# Shaping a helical minibinder against ribonuclease VapC

Target, ribonuclease VapC from an Acidimicrobiia bacterium: MILADTSAWMEYDRGTDSPAHRKLVELIAEGGQNVAVTEPVLMEVLGGANDDQNHQRLYNLLTSLSWLAMNPAADFEGAARINRVCRTSGVAAPGYIVCMIANIAMRTESEILTADQDFHRVAELFPLKFAAMP

Starting binder, 68 residues: MSEEERRFEALREVMEIGLAAMEAGIELYEEVLTMSDPEERERRKEILNSQASALSDLWREALEALRR

Predicted starting complex, target first:
């Protein structure tokens, strides 16, 4: 399963023709069964919407895809652990939401699709895998 | 400001508040991870786990209400 983060969805929404945008177009054209959304991604994408019509369009698209539900206890603790390990190991700690998304991906054995380099800082210390991009 | 603009801003704020609560929750778990007493650490973590479950339920309800 591929878990696309907020930055990938922003590339898609803006139509940037970046690798993340092109990968999402491919995954959606294949039927969308191999790309997933989770609570933090949905909240960040909807919180960033520019108007009610854009908000509704993004809601409908994202809720039509595969779902990787948070496990509240496991994912809060896992996000905190990732942040703490990065911070104490001399790697610049990524934001808490990046840590949460990374933990969900590893817990669910999913690959991250992202345009945000912060996930690569997590991958220096944790077995986070990345989706191939064209 | 029109009704549509007010509704949009309110929905945006709900998502932003939910993200802030998620960040604050992660920070609280980080504090628990630094505790040296394993019994106190486990006790605090049980409280946080209950709060995390309640937040998850509220977020699910809020997201479902957005379809209305």
């Amino acid at each position: 399963m591929i878990l696309a983060d907020t930055s990938a969805w922003m590339e898609y929404d803006r139509g940037t023709d970046s690798p993340a945008h092109r990968k999402l177009v491919e995954l959606i054209a294949e039927g969308g069964q191999n790309v997933a959304v989770t609570e933090p991604v949905l909240m960040e994408v909807l919180g960033g919407a520019n108007d009610d019509q854009n908000h509704q369009r993004l809601y409908n698209l994202l809720t039509s895809l595969s779902w990787l539900a948070m496990n509240p206890a496991a994912d809060f603790e896992g996000a905190a652990r990732i942040n703490r390990v990065c911070r104490t190991s001399g790697v610049a700690a990524p934001g808490y939401i990046v840590c949460m998304i990374a933990n969900i991906a590893m817990r669910t054995e999913s690959e991250i699709l992202t345009a945000d380099q912060d996930f690569h800082r997590v991958a220096e210390l944790f077995p986070l895998k990345f989706a191939a991009m064209p | 400001m029109s009704e549509e603009e007010r509704r949009f801003e309110a929905l945006r704020e709900v998502m932003e508040i939910g993200l802030a609560a998620m960040e604050a929750g992660i920070e609280l778990y980080e504090e628990v991870l630094t505790m040296s007493d394993p019994e106190e650490r486990e006790r605090r973590k049980e409280i946080l786990n209950s709060q995390a479950s309640a937040l998850s339920d509220l977020w699910r309800e809020a997201l479902e209400a957005l379809r209305r």

The binder lays two helices across a largely helical face of the target. The middle of this site is hydrophobic, built from the target's Met43, Met70, Phe76, Tyr96, Ile97 and Met100. Gly47 and Asp52 lie toward one end, and Glu77, Ala80 and Arg81 toward the other.

All structures and outcomes here are computed, and none has been checked by experiment. Each variant is built from and compared with the working design, meaning the best one so far. Mutations always refer to the binder.

## The end of helix 2

Is there any binding benefit from R67V?

Result: The prediction shows no benefit and no harm. The binder's Arg67 only grazes the target's Tyr59 and Thr63, while valine rests against Tyr59. The long, charged side chain seems to contribute little here, and the working design keeps it.

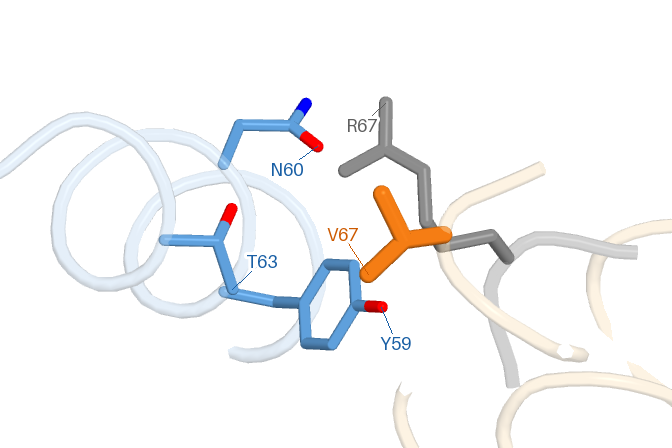
R67V beside the target's Tyr59, Asn60 and Thr63, with the old side chain gray, the new one orange and target residues blue, as in every close-up. These views use one predicted model apiece and draw its polar contacts as dashes; the text follows the consensus of the predictions, so the two can differ.

If L63I goes into the binder, is the complex more or less stable?

Result: More stable, as modelled. Leu63 of the binder meets the target's Leu42. Isoleucine keeps that contact, reaches the target's Trp67 and makes a backbone hydrogen bond to its Tyr59. Branching closer to the backbone probably suits the shape of this hydrophobic patch. L63I enters the working design.

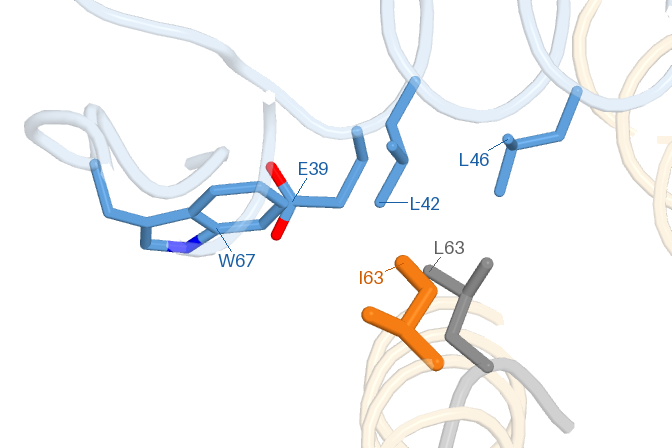
L63I with the target's Glu39, Leu42, Leu46 and Trp67.

## Along the hydrophobic face

Does a variant with M15I and N49D gain or lose affinity?

Result: It loses predicted affinity. Like the methionine before it, the binder's Ile15 lies against the target's Met43 and Leu46, and it adds Gly47. On helix 2, Asp49 touches the target's Ala73 just as asparagine does. The contacts do not explain the loss, and the pair is set aside.

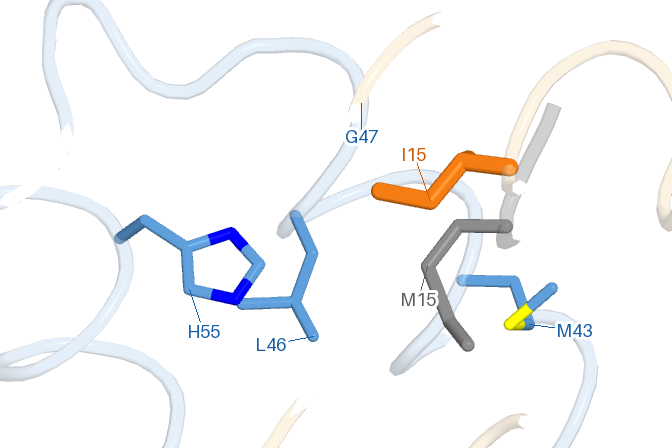
M15I near the target's Met43, Leu46, Gly47 and His55.

Do I26Y and E27I bring any binding benefit?

Result: None. Together they are a large predicted liability. The binder's Ile26 sits among the target's Phe76, Ala79, Ala80, Tyr96 and Met100. Tyrosine gains a hydrogen bond to the target's Asn83 but loses Phe76 and Met100, while Ile27 gives up the glutamate's contact with Tyr96. The binder's Met22 and Glu23 also leave the target's Ile97. The ring may fit this pocket poorly, though either mutation could be responsible. Both are dropped.

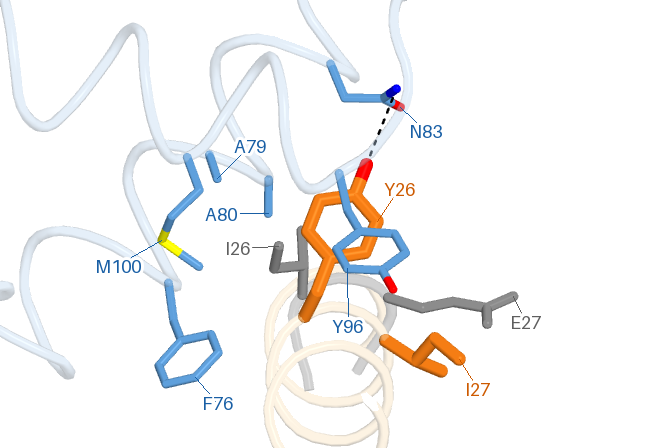
I26Y and E27I with the target's Phe76, Ala79, Ala80, Asn83, Tyr96 and Met100.

Would I26T and A52M make the complex more or less stable?

Result: Less stable in the model, so neither stays. The smaller, more polar Thr26 also loses the target's Phe76 and Met100. On helix 2, Met52 retains Phe76 but not Pro72, and the binder's Trp59 and Ile63 shed hydrophobic contacts. An underfilled pocket at 26 and crowding at 52 are both plausible causes.

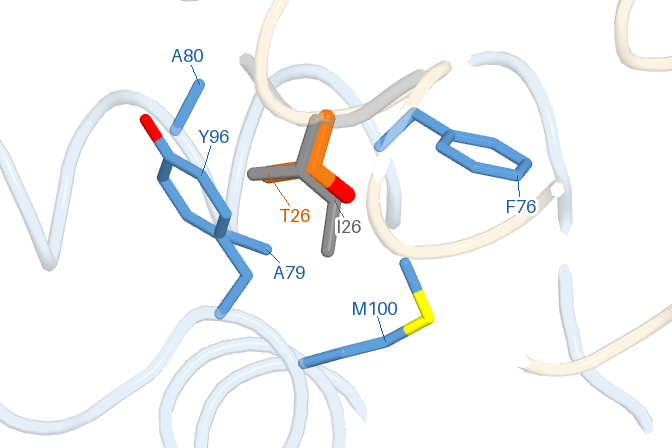
I26T among the target's Phe76, Ala79, Ala80, Tyr96 and Met100.

How does affinity change with L19I, L33W and L66F?

Result: It is predicted to fall. The binder's Ile19 still meets the target's Met43 and Glu44, and Phe66 still meets its Tyr59. Trp33 changes most, trading leucine's contacts with the target's Glu77, Ala80 and Arg81 for Arg84. The binder's Lys45 loses its packing against Glu77 too. Tryptophan may be too bulky for this spot, but its effect is not isolated. The working design is unchanged.

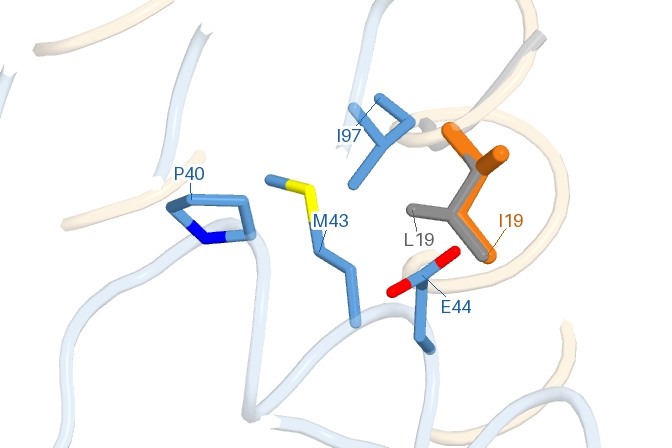
L19I beside the target's Pro40, Met43, Glu44 and Ile97.

Is there a binding benefit from G25L with E30I?

Result: Yes, a predicted benefit. The binder's Gly25 hardly reaches the target's Phe76, whereas leucine settles against the ring. Glu30 forms a salt bridge with the target's Arg87 and a hydrogen bond to Tyr96, and isoleucine exchanges these for packing against Ala80, Asn83 and Tyr96. The extra buried nonpolar surface probably outweighs the lost polar bonds, although the two mutations cannot be credited separately. Both are carried forward.

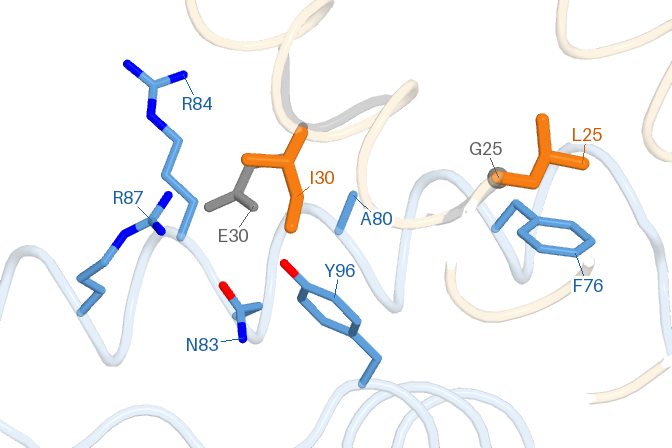
E30I and G25L with the target's Phe76, Ala80, Asn83, Arg84, Arg87 and Tyr96.

With W59L in the binder, is the complex more or less stable?

Result: About equally stable, by prediction. The binder's Trp59 spans the target's Met43, Met70 and Phe76. Leucine reaches only Met43, and the binder's Met22 loses Met70 as well. The large ring apparently contributes less than its reach suggests. The working design retains tryptophan.

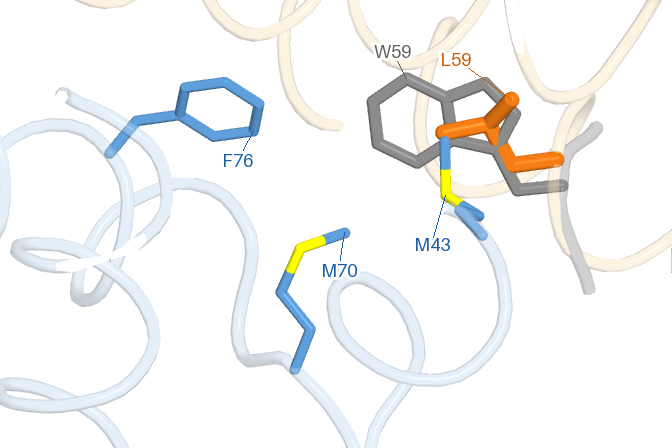
W59L near the target's Met43, Met70 and Phe76.

Does the combination of M15I, N49D and L66M gain or lose affinity?

Result: It gains predicted affinity, and all three mutations are adopted. The binder's Ile15 adds the target's Leu46 and Gly47 to Met43, while Asp49 only brushes Ala73. Flexible Met66 reaches the target's His55 as well as Tyr59, and the binder's Phe8 shifts from Gln56 toward Asn50, Asp51 and Asp52. Since M15I and N49D fared worse as a pair, L66M may make the difference, but the working design has also acquired Leu25 and Ile30 since then.

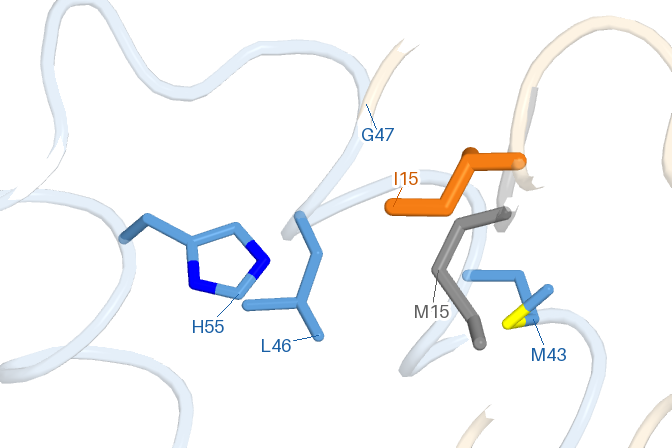
M15I with the target's Met43, Leu46, Gly47 and His55.

## Around the target's Gly47 and Asp52, and the rim

Do F8R, T34D and S53E offer any binding benefit?

Result: None. They are a predicted liability and are left out. The binder's Phe8 covers the target's Ala49 through Asp52, plus His55, but arginine keeps only Asp52. The binder's Arg68 also loses its salt bridge to that aspartate. Asp34 gains a salt bridge with the target's Arg84, and Glu53 moves against Pro72, yet these additions seem not to repay the lost coverage.

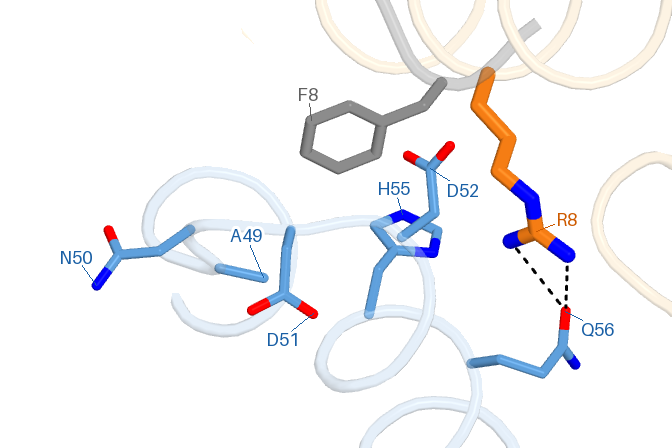
F8R beside the target's Ala49, Asn50, Asp51, Asp52, His55 and Gln56.

If F8Y, L33A and R67T go in together, what happens to the stability of the complex?

Result: It is computed to be much less stable. The binder's Tyr8 loses the target's Ala49 and Asn50. Ala33 is too short to keep leucine's hold on Ala80 and Arg81, and it scarcely reaches Arg84. Thr67 only skims the target's Tyr59, and the salt bridge from the binder's Arg68 disappears. Packing thins at both ends of the interface, so no single mutation can be blamed. None is kept.

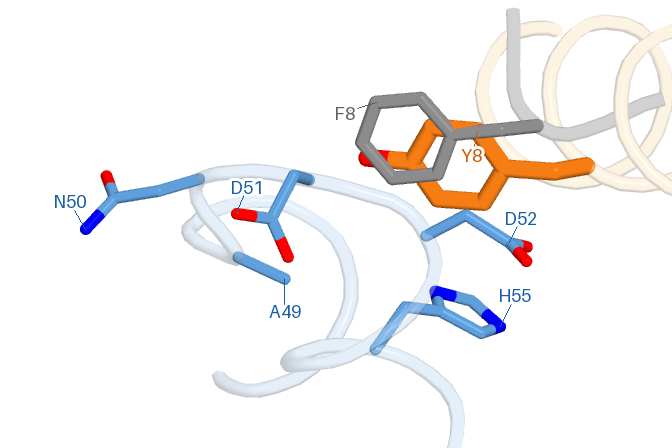
F8Y beside the target's Ala49, Asn50, Asp51, Asp52 and His55.

Is affinity gained or lost with E16R, T34D and S56M?

Result: Neither gain nor loss is predicted. The binder's Glu16 has no lasting target contact, whereas arginine hydrogen-bonds to the backbone of Gly47. Asp34 again pairs with the target's Arg84, and Met56 extends serine's contact with Pro72 to Glu39 and Met70. Meanwhile, the binder's Phe8 leaves the target's Asn50, Asp51 and Asp52, perhaps offsetting these additions. The working design stands.

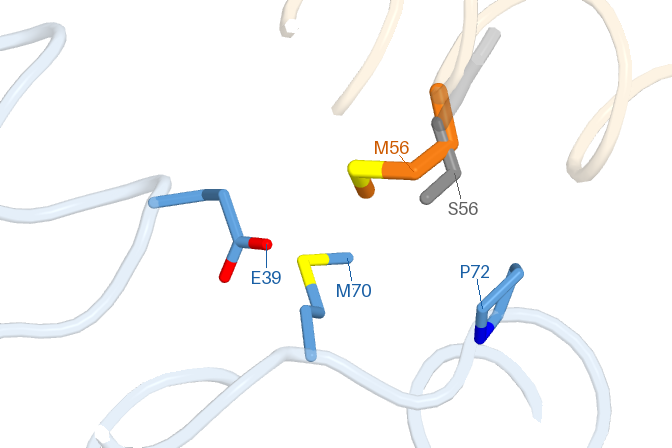
S56M with the target's Glu39, Met70 and Pro72.

Is any binding benefit expected from R12P, E27L and R67N?

Result: None. The model makes them a severe liability. The binder's Pro12 loses arginine's faint contact with the target's Gly47, while Leu27 and Asn67 keep their target partners, Tyr96 and Tyr59. The binder's Arg68 lets go of the target's Asp52 and Gln56. Proline is the natural suspect, since it lacks the backbone NH that a helix needs, but it is not tested alone. All three are discarded.

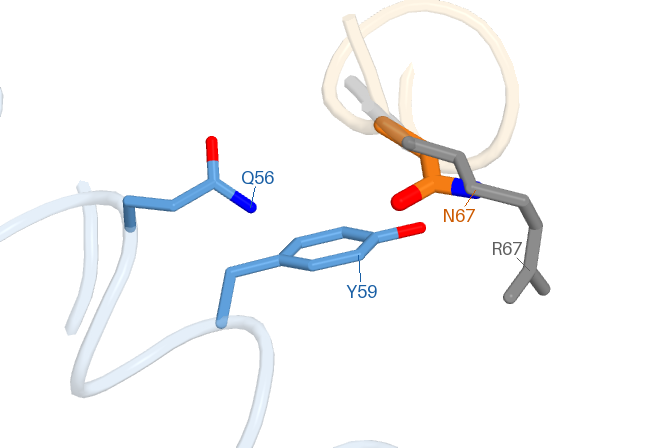
R67N near the target's Gln56 and Tyr59.

## Helix 2 beside the target's Met70 and Pro72

Does S56M by itself leave the complex more or less stable?

Result: About equally stable, as computed. The binder's Ser56 touches only the target's Pro72, and methionine adds Glu39, Met70 and Phe76. The longer side chain fits, but touching more of the target does not in itself improve the prediction. Serine remains in the working design.

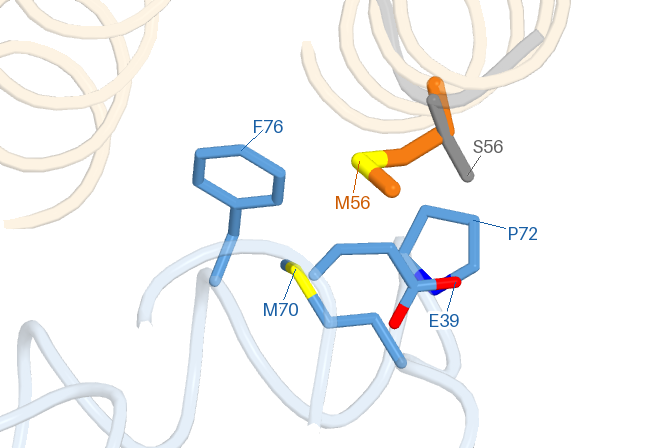
S56M among the target's Glu39, Met70, Pro72 and Phe76.

Does pairing E16R with S56M gain or lose affinity?

Result: Predicted affinity stays about level. The binder's Met56 makes the same contacts as it does alone. Arg16, like the glutamate it replaces, finds no consistent partner on the target, which suggests that its bond to Gly47 depends on the surroundings. The pair is not taken up.

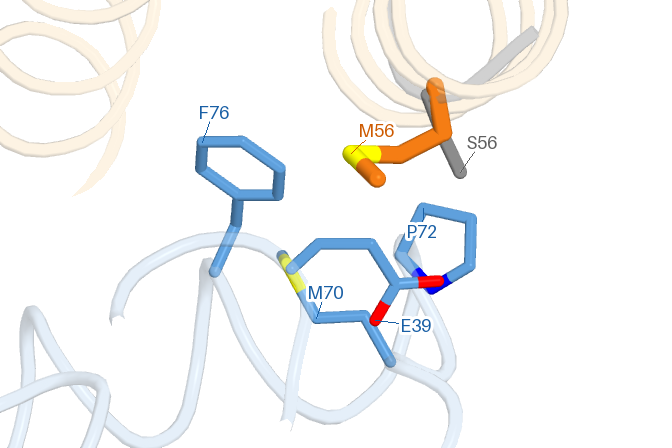
S56M, here in the variant with E16R, beside the target's Glu39, Met70, Pro72 and Phe76.

Is there a binding benefit from E16R, S56M and W59L together?

Result: Yes, a modelled benefit, and all three join the working design. The binder's Trp59, which now lies against the target's Glu39, Pro40 and Met43, gives way to a leucine touching only Met43. Met56 covers the target's Glu39, Met70, Pro72 and Phe76. On helix 1, Arg16 hydrogen-bonds to the target's backbone at Gly47, and Arg12 does so at Leu46 and Gly48, while Phe8 moves back toward Gln56.

W59L is the only difference from the previous variant, yet it was neutral alone in an earlier design. Perhaps the smaller leucine lets the binder settle better once Met56, one helical turn away, covers the surface that tryptophan once reached.

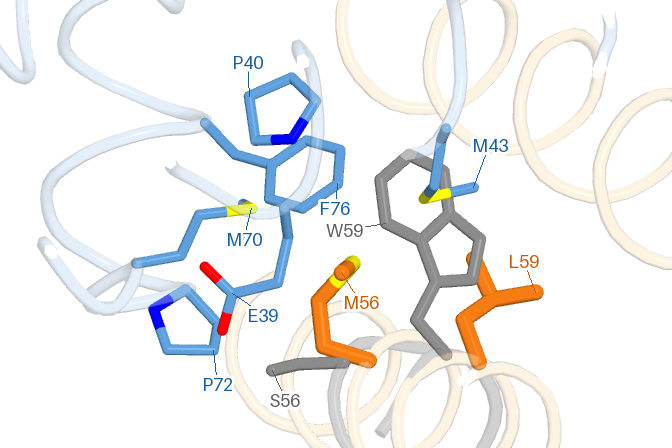
S56M and W59L with the target's Glu39, Pro40, Met43, Met70, Pro72 and Phe76.

## The region of the target's Tyr96 and Ala80

Would E27L make the complex more or less stable?

Result: About equally stable in the prediction. The binder's Glu27 both touches the target's Tyr96 and hydrogen-bonds to it. Leucine keeps only the packing, and the binder's Leu19 slips off the target's Ile97. The hydrogen bond appears dispensable, but leucine offers no advantage, so glutamate stays.

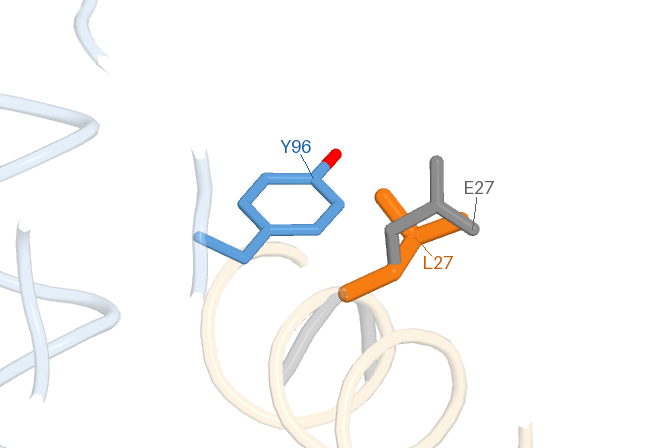
E27L beside the target's Tyr96.

Does a variant with L25I, L33K and A52L gain or lose affinity?

Result: It loses a great deal of predicted affinity. The binder's Ile25 and Leu52 keep their target partners, Phe76 for both and Pro72 for the latter. Lys33 abandons the target's Ala80 and Arg81 and merely brushes Glu77 and Arg84. Far along the helix, the binder's Arg12 loses its hydrogen bonds to the target's Leu46, Gly48 and His55, gaining a bond to the Ala49 backbone instead. A positive charge near the target's arginines, or extra bulk at 52, may unsettle the binder. These mutations are not kept.

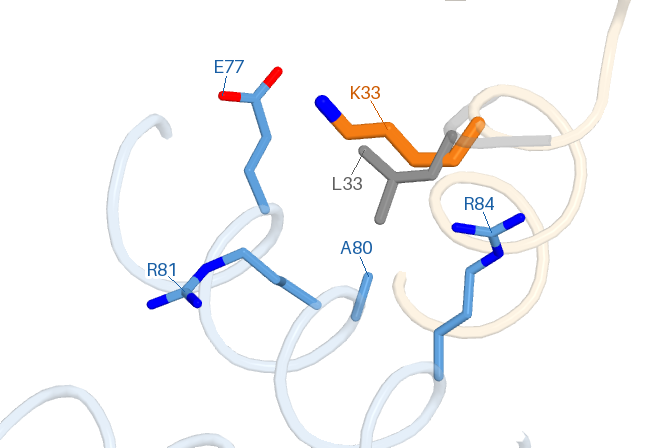
L33K near the target's Glu77, Ala80, Arg81 and Arg84.

## What this target wants from a binder

The best design overall carries M15I, E16R, G25L, E30I, N49D, S56M, W59L, L63I and L66M. It is predicted to bind far better than the starting binder, with a confidently modelled interface.

Final binder: MSEEERRFEALREVIRIGLAAMEALIELYIEVLTMSDPEERERRKEILDSQASALMDLLREAIEAMRR

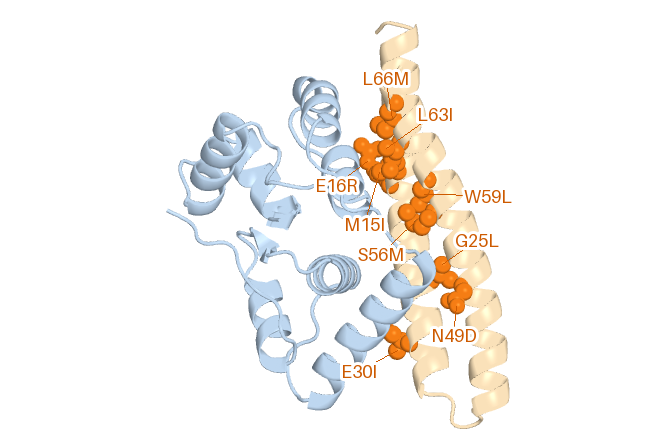
The whole final complex, with the target pale blue, the binder pale orange and the side chains that differ from the start shown as orange spheres.

The predictions favor a continuous nonpolar stripe along helix 1. The binder's Ile15, Leu19 and Met22 cover the target's Met43, while Leu25, Ile26, Tyr29, Ile30 and Leu33 cover the surface around Phe76, Ala80 and Tyr96. On helix 2, they favor a small Ala52, Met56 paired with Leu59, Ile63 against the target's Leu42, and Met66 near its Tyr59.

Polar contacts frame this core. The binder's Arg12 and Arg16 bond to the target's backbone from Leu46 to Gly48, and its Lys45 and Arg60 form salt bridges with the target's Glu77 and Glu39. Binder positions 27 and 67 appear more tolerant, accepting leucine and valine respectively.

The predictions argue against replacing the binder's Phe8, Ile26 or Leu33, enlarging Ala52, or putting proline within helix 1, although all of that evidence comes from variants with several mutations. They also favor judging neighboring side chains together, since an added contact or salt bridge often brings no predicted gain.